Nanobody substitutions against sarcosine oxidase subunit gamma

A binder at this site had to cover nonpolar side chains while satisfying the charges and backbone groups beside them. The target, the gamma subunit of sarcosine oxidase from Elioraea (possibly a single domain of it), presented strands on which leucine, methionine and tryptophan lay close to arginine. Every structure and outcome below came from a model's prediction, and none from an experiment.

Target sequence: MEQIETGELAWRLAIEQRSGIETAVLEGTEVSGARLRIMVMPPGGESVLLEVEGLAWPLGEGQNHAVALRLPSGARWPAHLRFVGAETMQVTVPLHGQRLLAGLRAARWVRIEHHEHLLMLTLPPRSAVDALQALATGYRPGGAAASPVAACPG

Starting nanobody sequence: QVQLQESGGGLVQAGGSLRVSCAASGRTSSIYAMAWFRQAPGKEREFLAAMTRSGRTYYGDSVRGRFTISRDYAKNSVDLQLDGLRPEDTAVYYCAAFRAVGFGYFSDAYDYWGQGTQVTVSS

In silico complex, binder last:
């Protein structure tokens, strides 16, 4: 699978197999120390997931919660949050993912809201989100965009 | 509601030092982090330093090594020691507070702000 460009060591970009589905993944450590993965599944599809590892966010009972993503522009997306591990959660926006990616490339942070509970994540640089969007939209048989791919050995 | 009050600003010569303090009152149990920003005329607010409730500290690149954030438990304040001051450090210094789990250093992510304290560094 393709690897991210070596010139930006904080964030890695690849096509990965996740549960048998090709997935465009942008992954890194955000400023608070959490691992953040922004995923488009499949590439060119409309489903976008944010996976956050290393933050505890106690939302009471249940493994699935209706939440909202809020950008600095004020834009809001309804989303679903699932706890998938001890300190790992997935936030899924099942439709309009390309619009969401465009919003994320313009934003430096995203806030996840569940009633009065707030979680904030610092987003990757615009150039990294641009690369994810390009990979996701250009990764089609016969139409795949050439992208610089960096091995990420460590 | 949370109220933040800065103090300790003033006039100082280049190379000098100042300590600015931020006292928080009201519903302070809702605050996850407190931070210092500054704003020079015509510029956007610049992140300087932050301290989380757990005591983790973060610094902006432009001030790393010169400014030190600390907590004064006796005064229930978060202070910023400003050393090696230069005329370019002249600005209004603002205290801000952050309510969300996680962390951010962009000014538009912070929920509460003080009124600011002027620091002026003469050459």
């Amino acid at each position: 699978m393709e690897q991210i460009e070596t010139g930006e060591l904080a964030w890695r970009l690849a096509i990965e197999q996740r549960s048998g589905i090709e997935t465009a993944v942008l992954e890194g450590t955000e400023v608070s120390g959490a691992r953040l993965r922004i995923m488009v599944m499949p590439p060119g599809g409309e489903s976008v997931l944010l996976e956050v590892e290393g933050l505890a966010w106690p939302l009471g009972e249940g493994q699935n919660h209706a939440v909202a993503l809020r950008l600095p522009s004020g834009a809001r997306w309804p989303a679903h949050l699932r706890f998938v591990g001890a300190e790992t959660m997935q936030v899924t926006v099942p439709l309009h993912g390309q619009r969401l990616l465009a919003g994320l490339r313009a934003a430096r942070w995203v806030r996840i809201e569940h009633h009065e509970h707030l979680l904030m994540l610092t987003l990757p640089p615009r150039s990294a989100v641009d690369a994810l969007q390009a990979l996701a939209t250009g990764y089609r048989p016969g139409g795949a965009a050439a992208s610089p791919v960096a091995a990420c050995p460590g | 509601q949370v109220q933040l009050q800065e103090s300790g600003g003033g006039l100082v010569q280049a190379g000098g030092s100042l300590r600015v303090s931020c006292a928080a009152s009201g519903r302070t149990s809702s605050i996850y982090a407190m931070a210092w920003f500054r704003q020079a005329p015509g510029k956007e607010r610049e992140f300087l330093a932050a301290m989380t409730r757990s005591g983790r500290t973060y610094y902006g690149d432009s001030v790393r090594g010169r400014f030190t954030i600390s907590r004064d438990y006796a005064k229930n304040s978060v202070d910023l020691q400003l050393d090696g001051l230069r005329p370019e450090d002249t600005a209004v210094y603002y205290c801000a507070a952050f309510r969300a789990v996680g962390f951010g250093y962009f000014s538009d992510a912070y929920d509460y702000w003080g009124q600011g304290t002027q620091v002026t560094v003469s050459s």

Residues were numbered sequentially along each chain, without an antibody numbering scheme. The starting nanobody relied mainly on CDR3, which lay along target residues Leu118 to Met120 and also reached Trp109, Arg111 and the loop at Val31 and Ser32. In each round, a script made substitutions in the reference, meaning the best design up to that point. Substitutions always refer to binder residues.

Round 1. Gly102Ser and Asp108Pro were made together in CDR3. Gly102 had only grazed target Ser32 and Met120, while Asp108 had rested against target Trp109 and hydrogen-bonded to it. The variant probably bound far less strongly, by the model's estimate, and was set aside. No reliable pose emerged. Proline cannot reproduce aspartate's polar interactions, and both substitutions restrict the backbone, so either could have disturbed the loop.

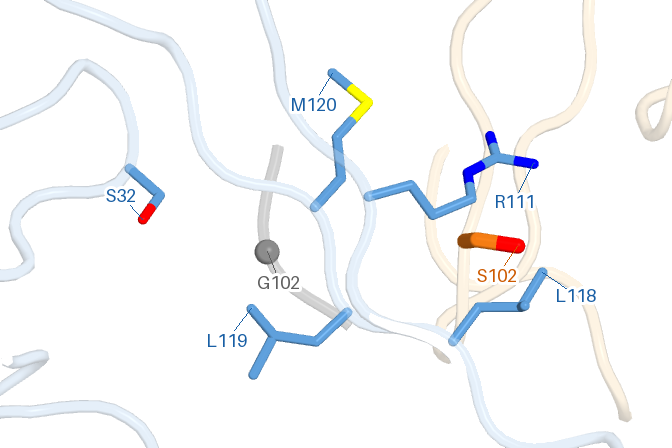
Gly102Ser overlaid on the reference pose near target Ser32, Arg111 and Leu118 to Met120, with the old side chain in gray, the new one in orange and target residues in blue. Only one of the repeated predictions is pictured each time, with dashes for its possible hydrogen bonds; the description keeps to bonds found in a majority of the models.

Round 2. Asp108Leu alone replaced the CDR3 carboxylate that had hydrogen-bonded to target Trp109 with a nonpolar group of similar size. Basically, it pushed predicted binding far downward, and the reference stayed. The model could not place the variant with confidence. Leucine could in principle pack against a tryptophan, so the result suggested that this position needed aspartate's polar character.

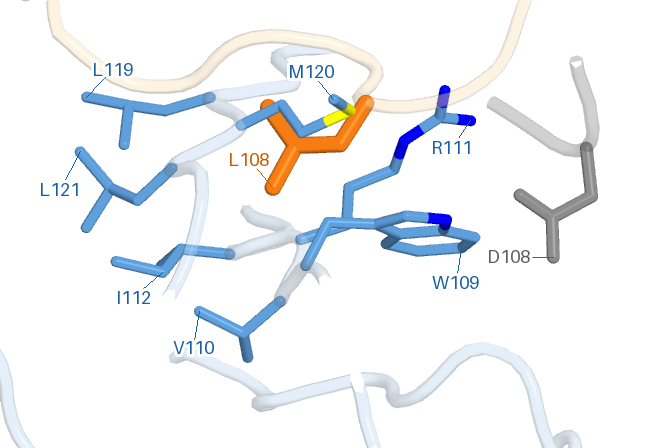
Asp108Leu overlaid on the reference pose, with target Trp109, Arg111 and Met120 among the residues drawn.

Round 3. Phe98Leu changed a residue near the start of CDR3 whose ring had packed against target Met120. Our model estimated that it boosted binding, and the variant became the reference. Leu98 still lay against Met120. The contacts did not explain the gain, though a smaller aliphatic side chain may have fitted more easily beside the methionine.

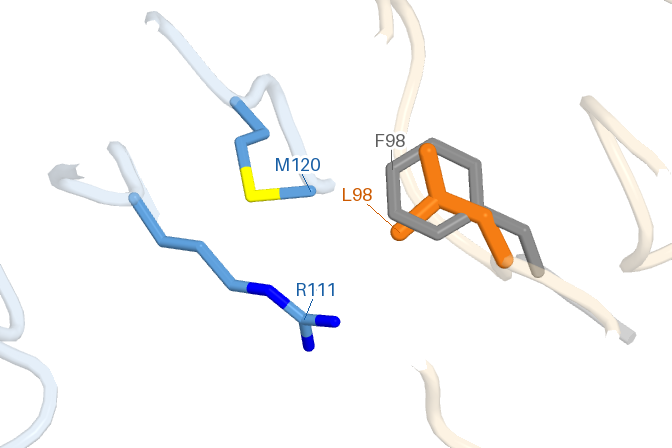
Phe98Leu beside target Arg111 and Met120.

Round 4. Arg56Lys in CDR2 was combined with Arg99Lys in CDR3. Arg56 had hydrogen-bonded to the backbone of target Ser32, and Arg99 had leaned on target Leu118. Incorporating the pair left predicted affinity about the same, so the reference was kept. Each lysine reproduced its arginine's contact. A terminal amine can also donate a hydrogen bond, and lysine's methylene chain can pack against leucine, which probably made the exchanges tolerable.

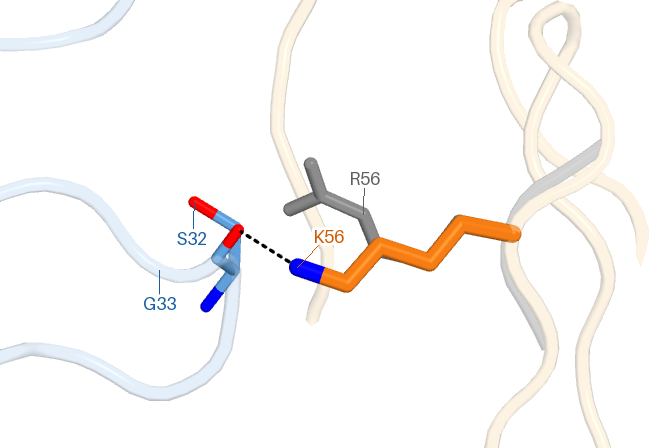
Arg56Lys beside target Ser32 and Gly33.

Round 5. Tyr59Val in CDR2 was paired with Phe103Lys in CDR3. Tyr59 had touched target Gln3, while Phe103 had covered target Val31 and Ser32 and formed a backbone hydrogen bond to target Thr122. Edited this way, the binder was expected to bind more strongly, and both substitutions entered the reference. Val59 had no lasting target contact. Lys103 still packed on Val31 and Ser32, but its backbone hydrogen bond now went to Ser32.

Elsewhere, binder Ala100 gained contact with target Arg111 and lost it with Leu119, and binder Arg99 came near the like charge of Arg111. The hydrogen bonds from binder Arg56 to target Ser32 and from binder Ala109 to target Arg111 disappeared. The loop seemed to have settled differently, but this round could not divide the credit between the substitutions.

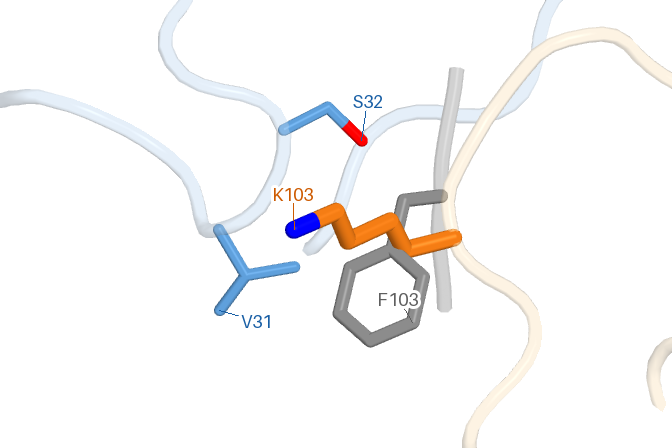
Phe103Lys beside target Val31 and Ser32.

Round 6. Val101Asp and Asp108Ser both altered CDR3. Val101 had paired its backbone with those of target Leu118 and Met120 and packed on Leu119. Asp108 by then had a salt bridge to target Arg108 as well as its hydrogen bond to Trp109. The pair was evaluated for its effect on binding, and the computed call was strongly unfavorable, so neither was kept. No dependable complex was modelled. A charge placed against leucine and the removal of a salt bridge were both plausible causes.

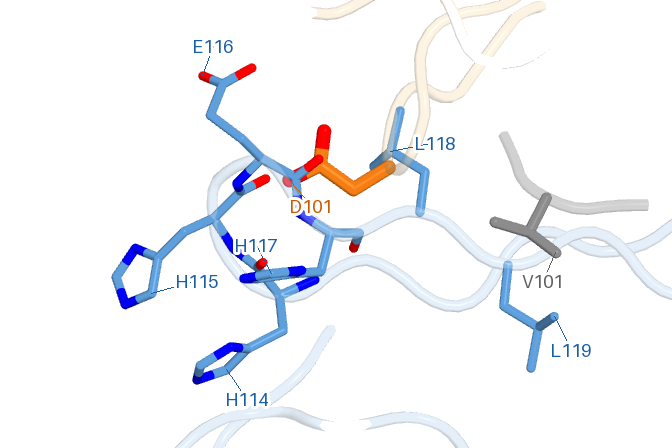
Val101Asp overlaid on the reference pose along target His114 to Leu119.

Round 7. Ala100Asp and Ala109Gly changed small CDR3 residues. Ala100 had nestled against target Arg111 and Leu118, and Ala109 against target Trp109 and Met120. This variant probably bound much less strongly, according to the model, and was dropped. Its position on the target was uncertain. Aspartate may have been too polar or bulky for its space, while glycine removed a packing methyl group and may have loosened the loop.

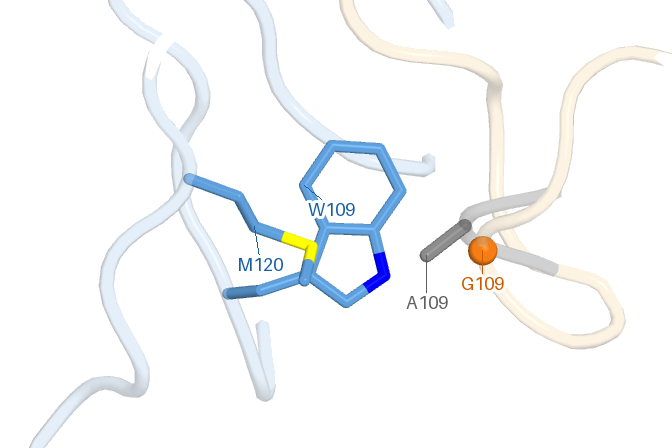
Ala109Gly overlaid on the reference pose beside target Trp109 and Met120.

Round 8. Phe106Asp and Asp108Tyr exchanged the order of aromatic and acidic residues in CDR3. Phe106 had packed on target Arg108 and Trp109, the same residues that binder Asp108 held through polar interactions. In essence, the pair pushed predicted binding sharply downward, and the reference stood. The model found no convincing pose. An acid and a ring were both still present, which suggested that their exact placement mattered.

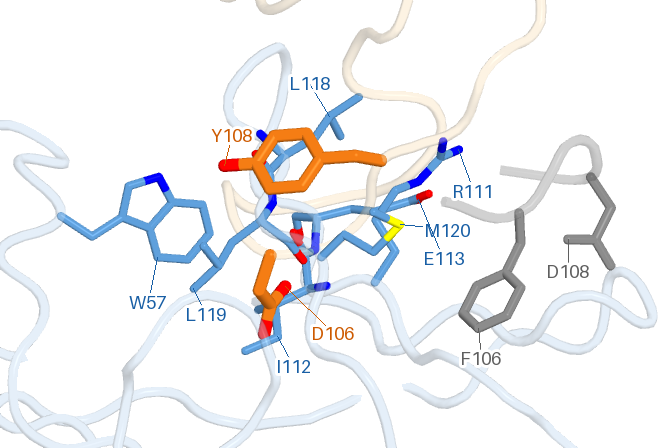
Phe106Asp and Asp108Tyr overlaid on the reference pose, with target Trp57, Arg111 and Leu118 to Met120 among the residues drawn.

Round 9. Gly104Leu added a side chain at a CDR3 position that had only brushed target Met120. Our model estimated that it greatly diminished binding, and it was not retained. The variant could not be placed reliably. Although leucine suits methionine chemically, there may have been no room for it, or the loop may have needed backbone angles that glycine adopts more easily.

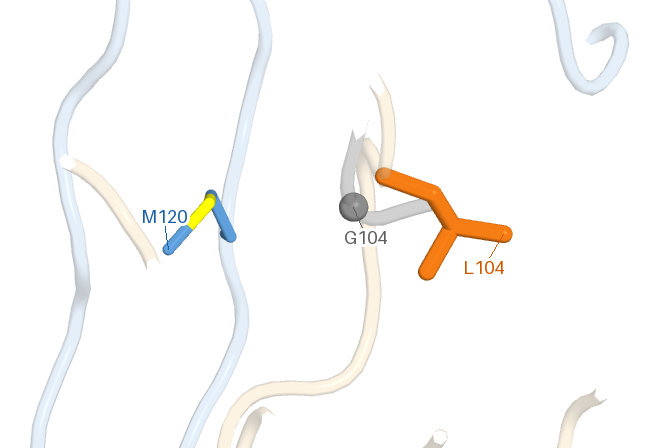
Gly104Leu beside target Met120.

Round 10. Val101Thr and Phe106His made two CDR3 residues more polar while roughly preserving their shapes. Val101 had lain along target Leu118 to Met120, and Phe106 against target Arg108 and Trp109. Incorporating both was predicted to reduce affinity severely, leaving the reference unchanged. No trustworthy pose resulted. Similar shape was apparently not enough at one or both positions, perhaps because polar atoms are costly to bury.

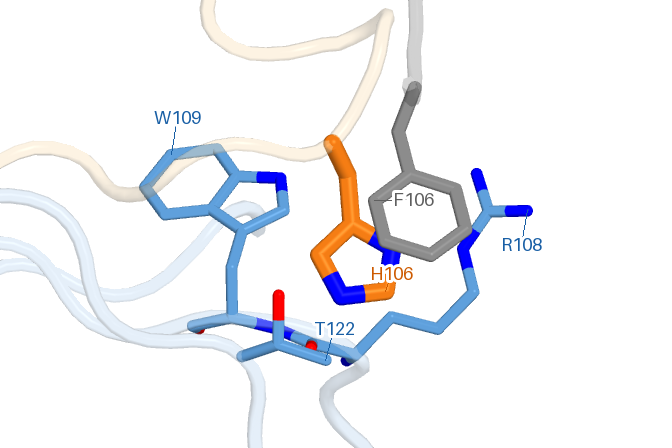
Phe106His overlaid on the reference pose near target Arg108, Trp109 and Thr122.

Round 11. Gly104Glu and Phe106Leu changed the CDR3 glycine next to target Met120 and the ring that had rested on target Arg108 and Trp109. So edited, the binder was expected to bind far less strongly, and the pair was discarded. The model did not settle on a complex. As in round 9, a side chain at position 104 might have been enough to cause this, so leucine at 106 could not be judged separately.

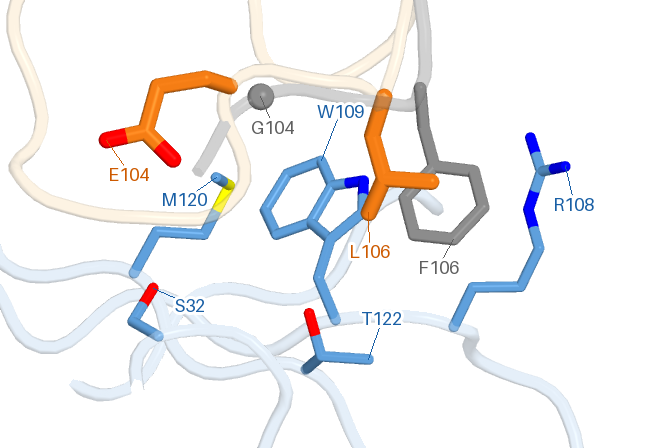
Phe106Leu and Gly104Glu overlaid on the reference pose near target Ser32, Arg108, Trp109, Met120 and Thr122.

Round 12. Phe106Gln and Asp108Glu altered the CDR3 residues that had engaged target Arg108 and Trp109, the first by packing and the second by a salt bridge and hydrogen bond. The computed call on their effect on binding was strongly unfavorable, and the reference remained. There was no credible pose to inspect. Glutamate kept the charge but extended its reach, and glutamine gave up the aromatic face. Either could have been responsible.

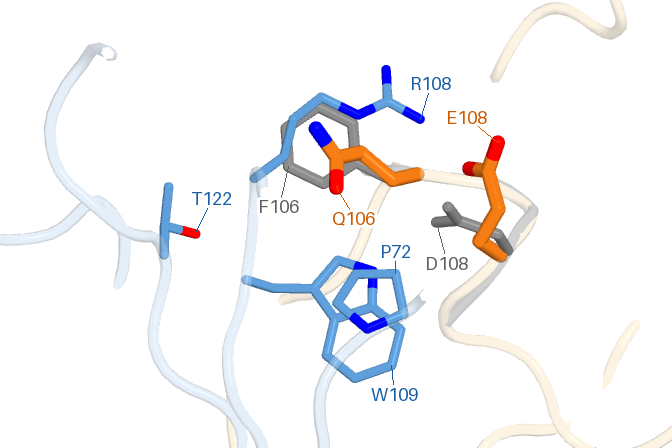
Phe106Gln and Asp108Glu overlaid on the reference pose near target Pro72, Arg108, Trp109 and Thr122.

Round 13. Arg99Ser shortened a CDR3 residue that had packed on target Leu118 and sat near the like charge of target Arg111. The Arg99Ser variant probably bound far less strongly, as modelled, and was rejected. Its placement was unresolved. Since lysine had been tolerated in round 4, a long side chain, a positive charge or both seemed to matter more than relieving the repulsion.

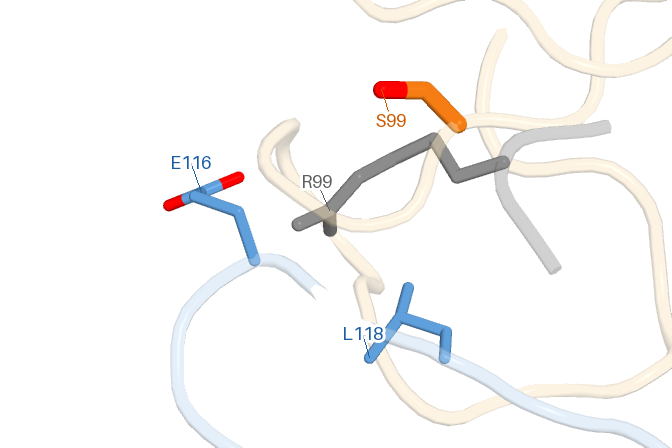
Arg99Ser overlaid on the reference pose near target Glu116 and Leu118.

Round 14. Thr57Pro in CDR2 accompanied Val101Met in CDR3. Thr57 had made no persistent target contact, while Val101 had packed on target Leu119 and paired its backbone with Leu118 and Met120. Taken together, they pushed predicted binding upward, and both joined the reference. Met101 kept valine's contacts and also reached target Leu55 and Trp57, whereas Pro57 stayed out of steady contact. Binder Arg27 in CDR1 gained a salt bridge to target Glu116, and binder Lys103 lost its backbone hydrogen bond to Ser32.

A longer, flexible nonpolar side chain filling this hydrophobic patch was a plausible explanation, though an indirect contribution from proline could not be excluded.

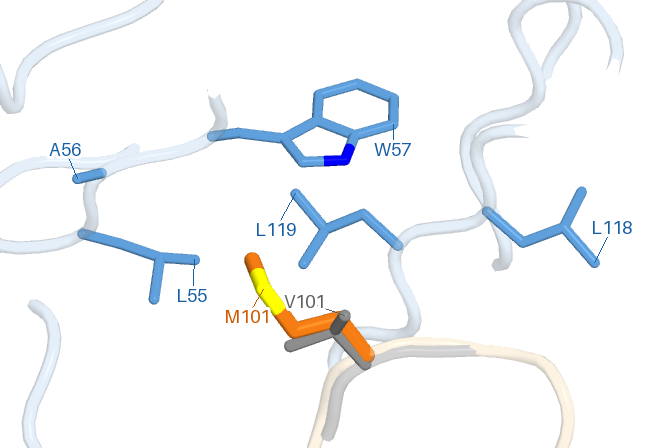
Val101Met beside target Leu55, Ala56, Trp57, Leu118 and Leu119.

Round 15. Phe106Met replaced the CDR3 ring, which by then packed on target Thr122 as well as Arg108 and Trp109. Our model estimated that it diminished binding, so the reference kept phenylalanine. Met106 still touched Arg108 and Trp109 but lost Thr122, and binder Ala100 picked up a contact with target Met120. A flat ring probably covered the arginine and tryptophan better than a flexible chain did.

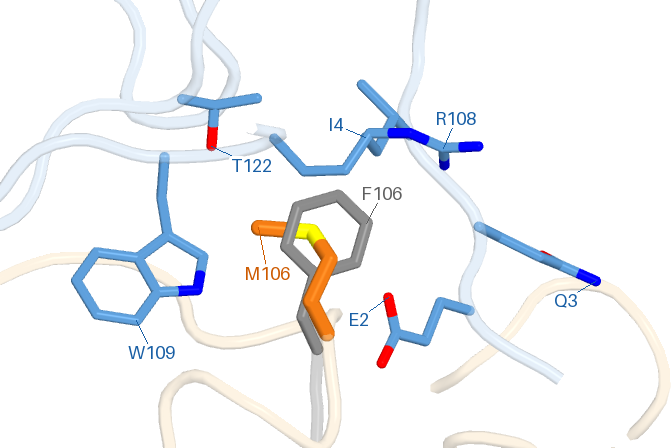
Phe106Met near target Arg108, Trp109, Thr122 and Glu2 to Ile4.

Round 16. Ala100Asp was tried alone, at the CDR3 position tucked against target Arg111 and Leu118. Incorporating it was predicted to reduce affinity drastically, and it was not carried forward. The model offered no secure pose. Despite the nearby arginine, a carboxylate probably could not fit or stay hydrated beside Leu118. This substitution alone might therefore have accounted for round 7.

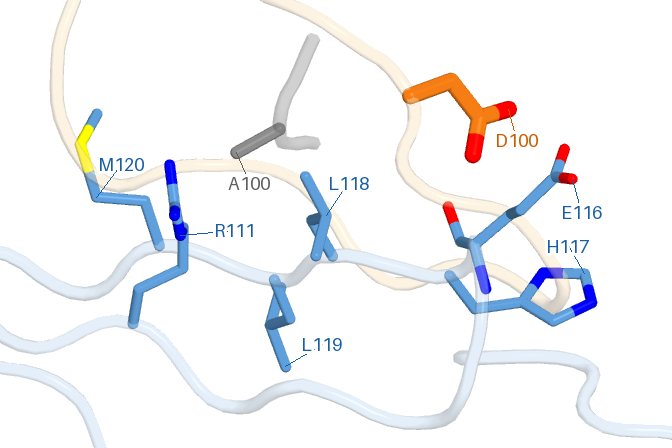
Ala100Asp overlaid on the reference pose near target Arg111 and Glu116 to Met120.

Round 17. Lys103Phe restored the starting residue at the CDR3 position that had lain against target Val31 and Ser32. With this substitution, the binder was expected to bind far less strongly, so lysine stayed. Phe103 touched Val31 but not Ser32 and regained the backbone hydrogen bond to target Thr122. Binder Ala100 shifted from target Arg111 back to Leu119, and binder Ala109 recovered its backbone hydrogen bond to Arg111. The salt bridge from binder Arg27 to target Glu116 was lost, as was the contact of binder Phe106 with Thr122.

This partly reversed the shifts of round 5 and isolated lysine's value in this background. Position 103 appeared to influence how the whole loop sat.

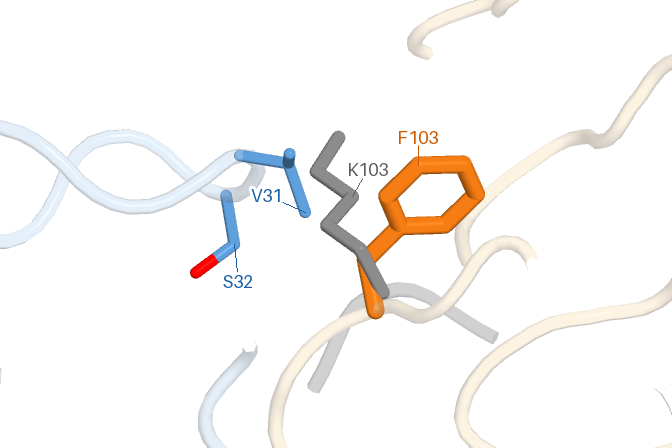
Lys103Phe beside target Val31 and Ser32.

The best design overall was the reference from round 14, carrying Thr57Pro, Tyr59Val, Phe98Leu, Val101Met and Phe103Lys. It was predicted to bind far better than the starting nanobody, with a confidently modelled interface.

Final nanobody sequence: QVQLQESGGGLVQAGGSLRVSCAASGRTSSIYAMAWFRQAPGKEREFLAAMTRSGRPYVGDSVRGRFTISRDYAKNSVDLQLDGLRPEDTAVYYCAALRAMGKGYFSDAYDYWGQGTQVTVSS

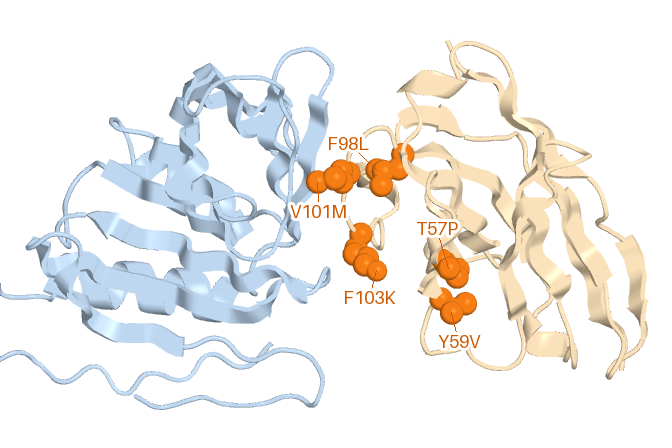
The whole final complex, with the target in pale blue, the binder in pale orange and side chains that differ from the start as orange spheres.

For this target, the predictions favored a CDR3 that paired its backbone with target Leu118 and Met120 at binder position 101. The best design had methionine there, reaching target Leu55, Trp57 and Leu119. Around it, the model preferred leucine to phenylalanine at binder position 98, a long basic residue at 99, alanine at 100, lysine at 103 and glycine at 104. Target Arg108 and Trp109 were best served by binder Phe106 and Asp108, an aromatic ring beside a short acid. Binder Ala109 packed on target Trp109 and Met120, and salt bridges from binder Asp111 to target Arg111 and from binder Arg27 to target Glu116 completed the modelled interface. Binder Asp61 remained near the like charge of target Glu8, and changing it was never tested.

The predictions argued against an acid at binder position 100, a short side chain at 99, added bulk at 104, and replacing Phe106 or Asp108. Polar residues at 101 also looked unpromising, although they were only tried alongside other substitutions.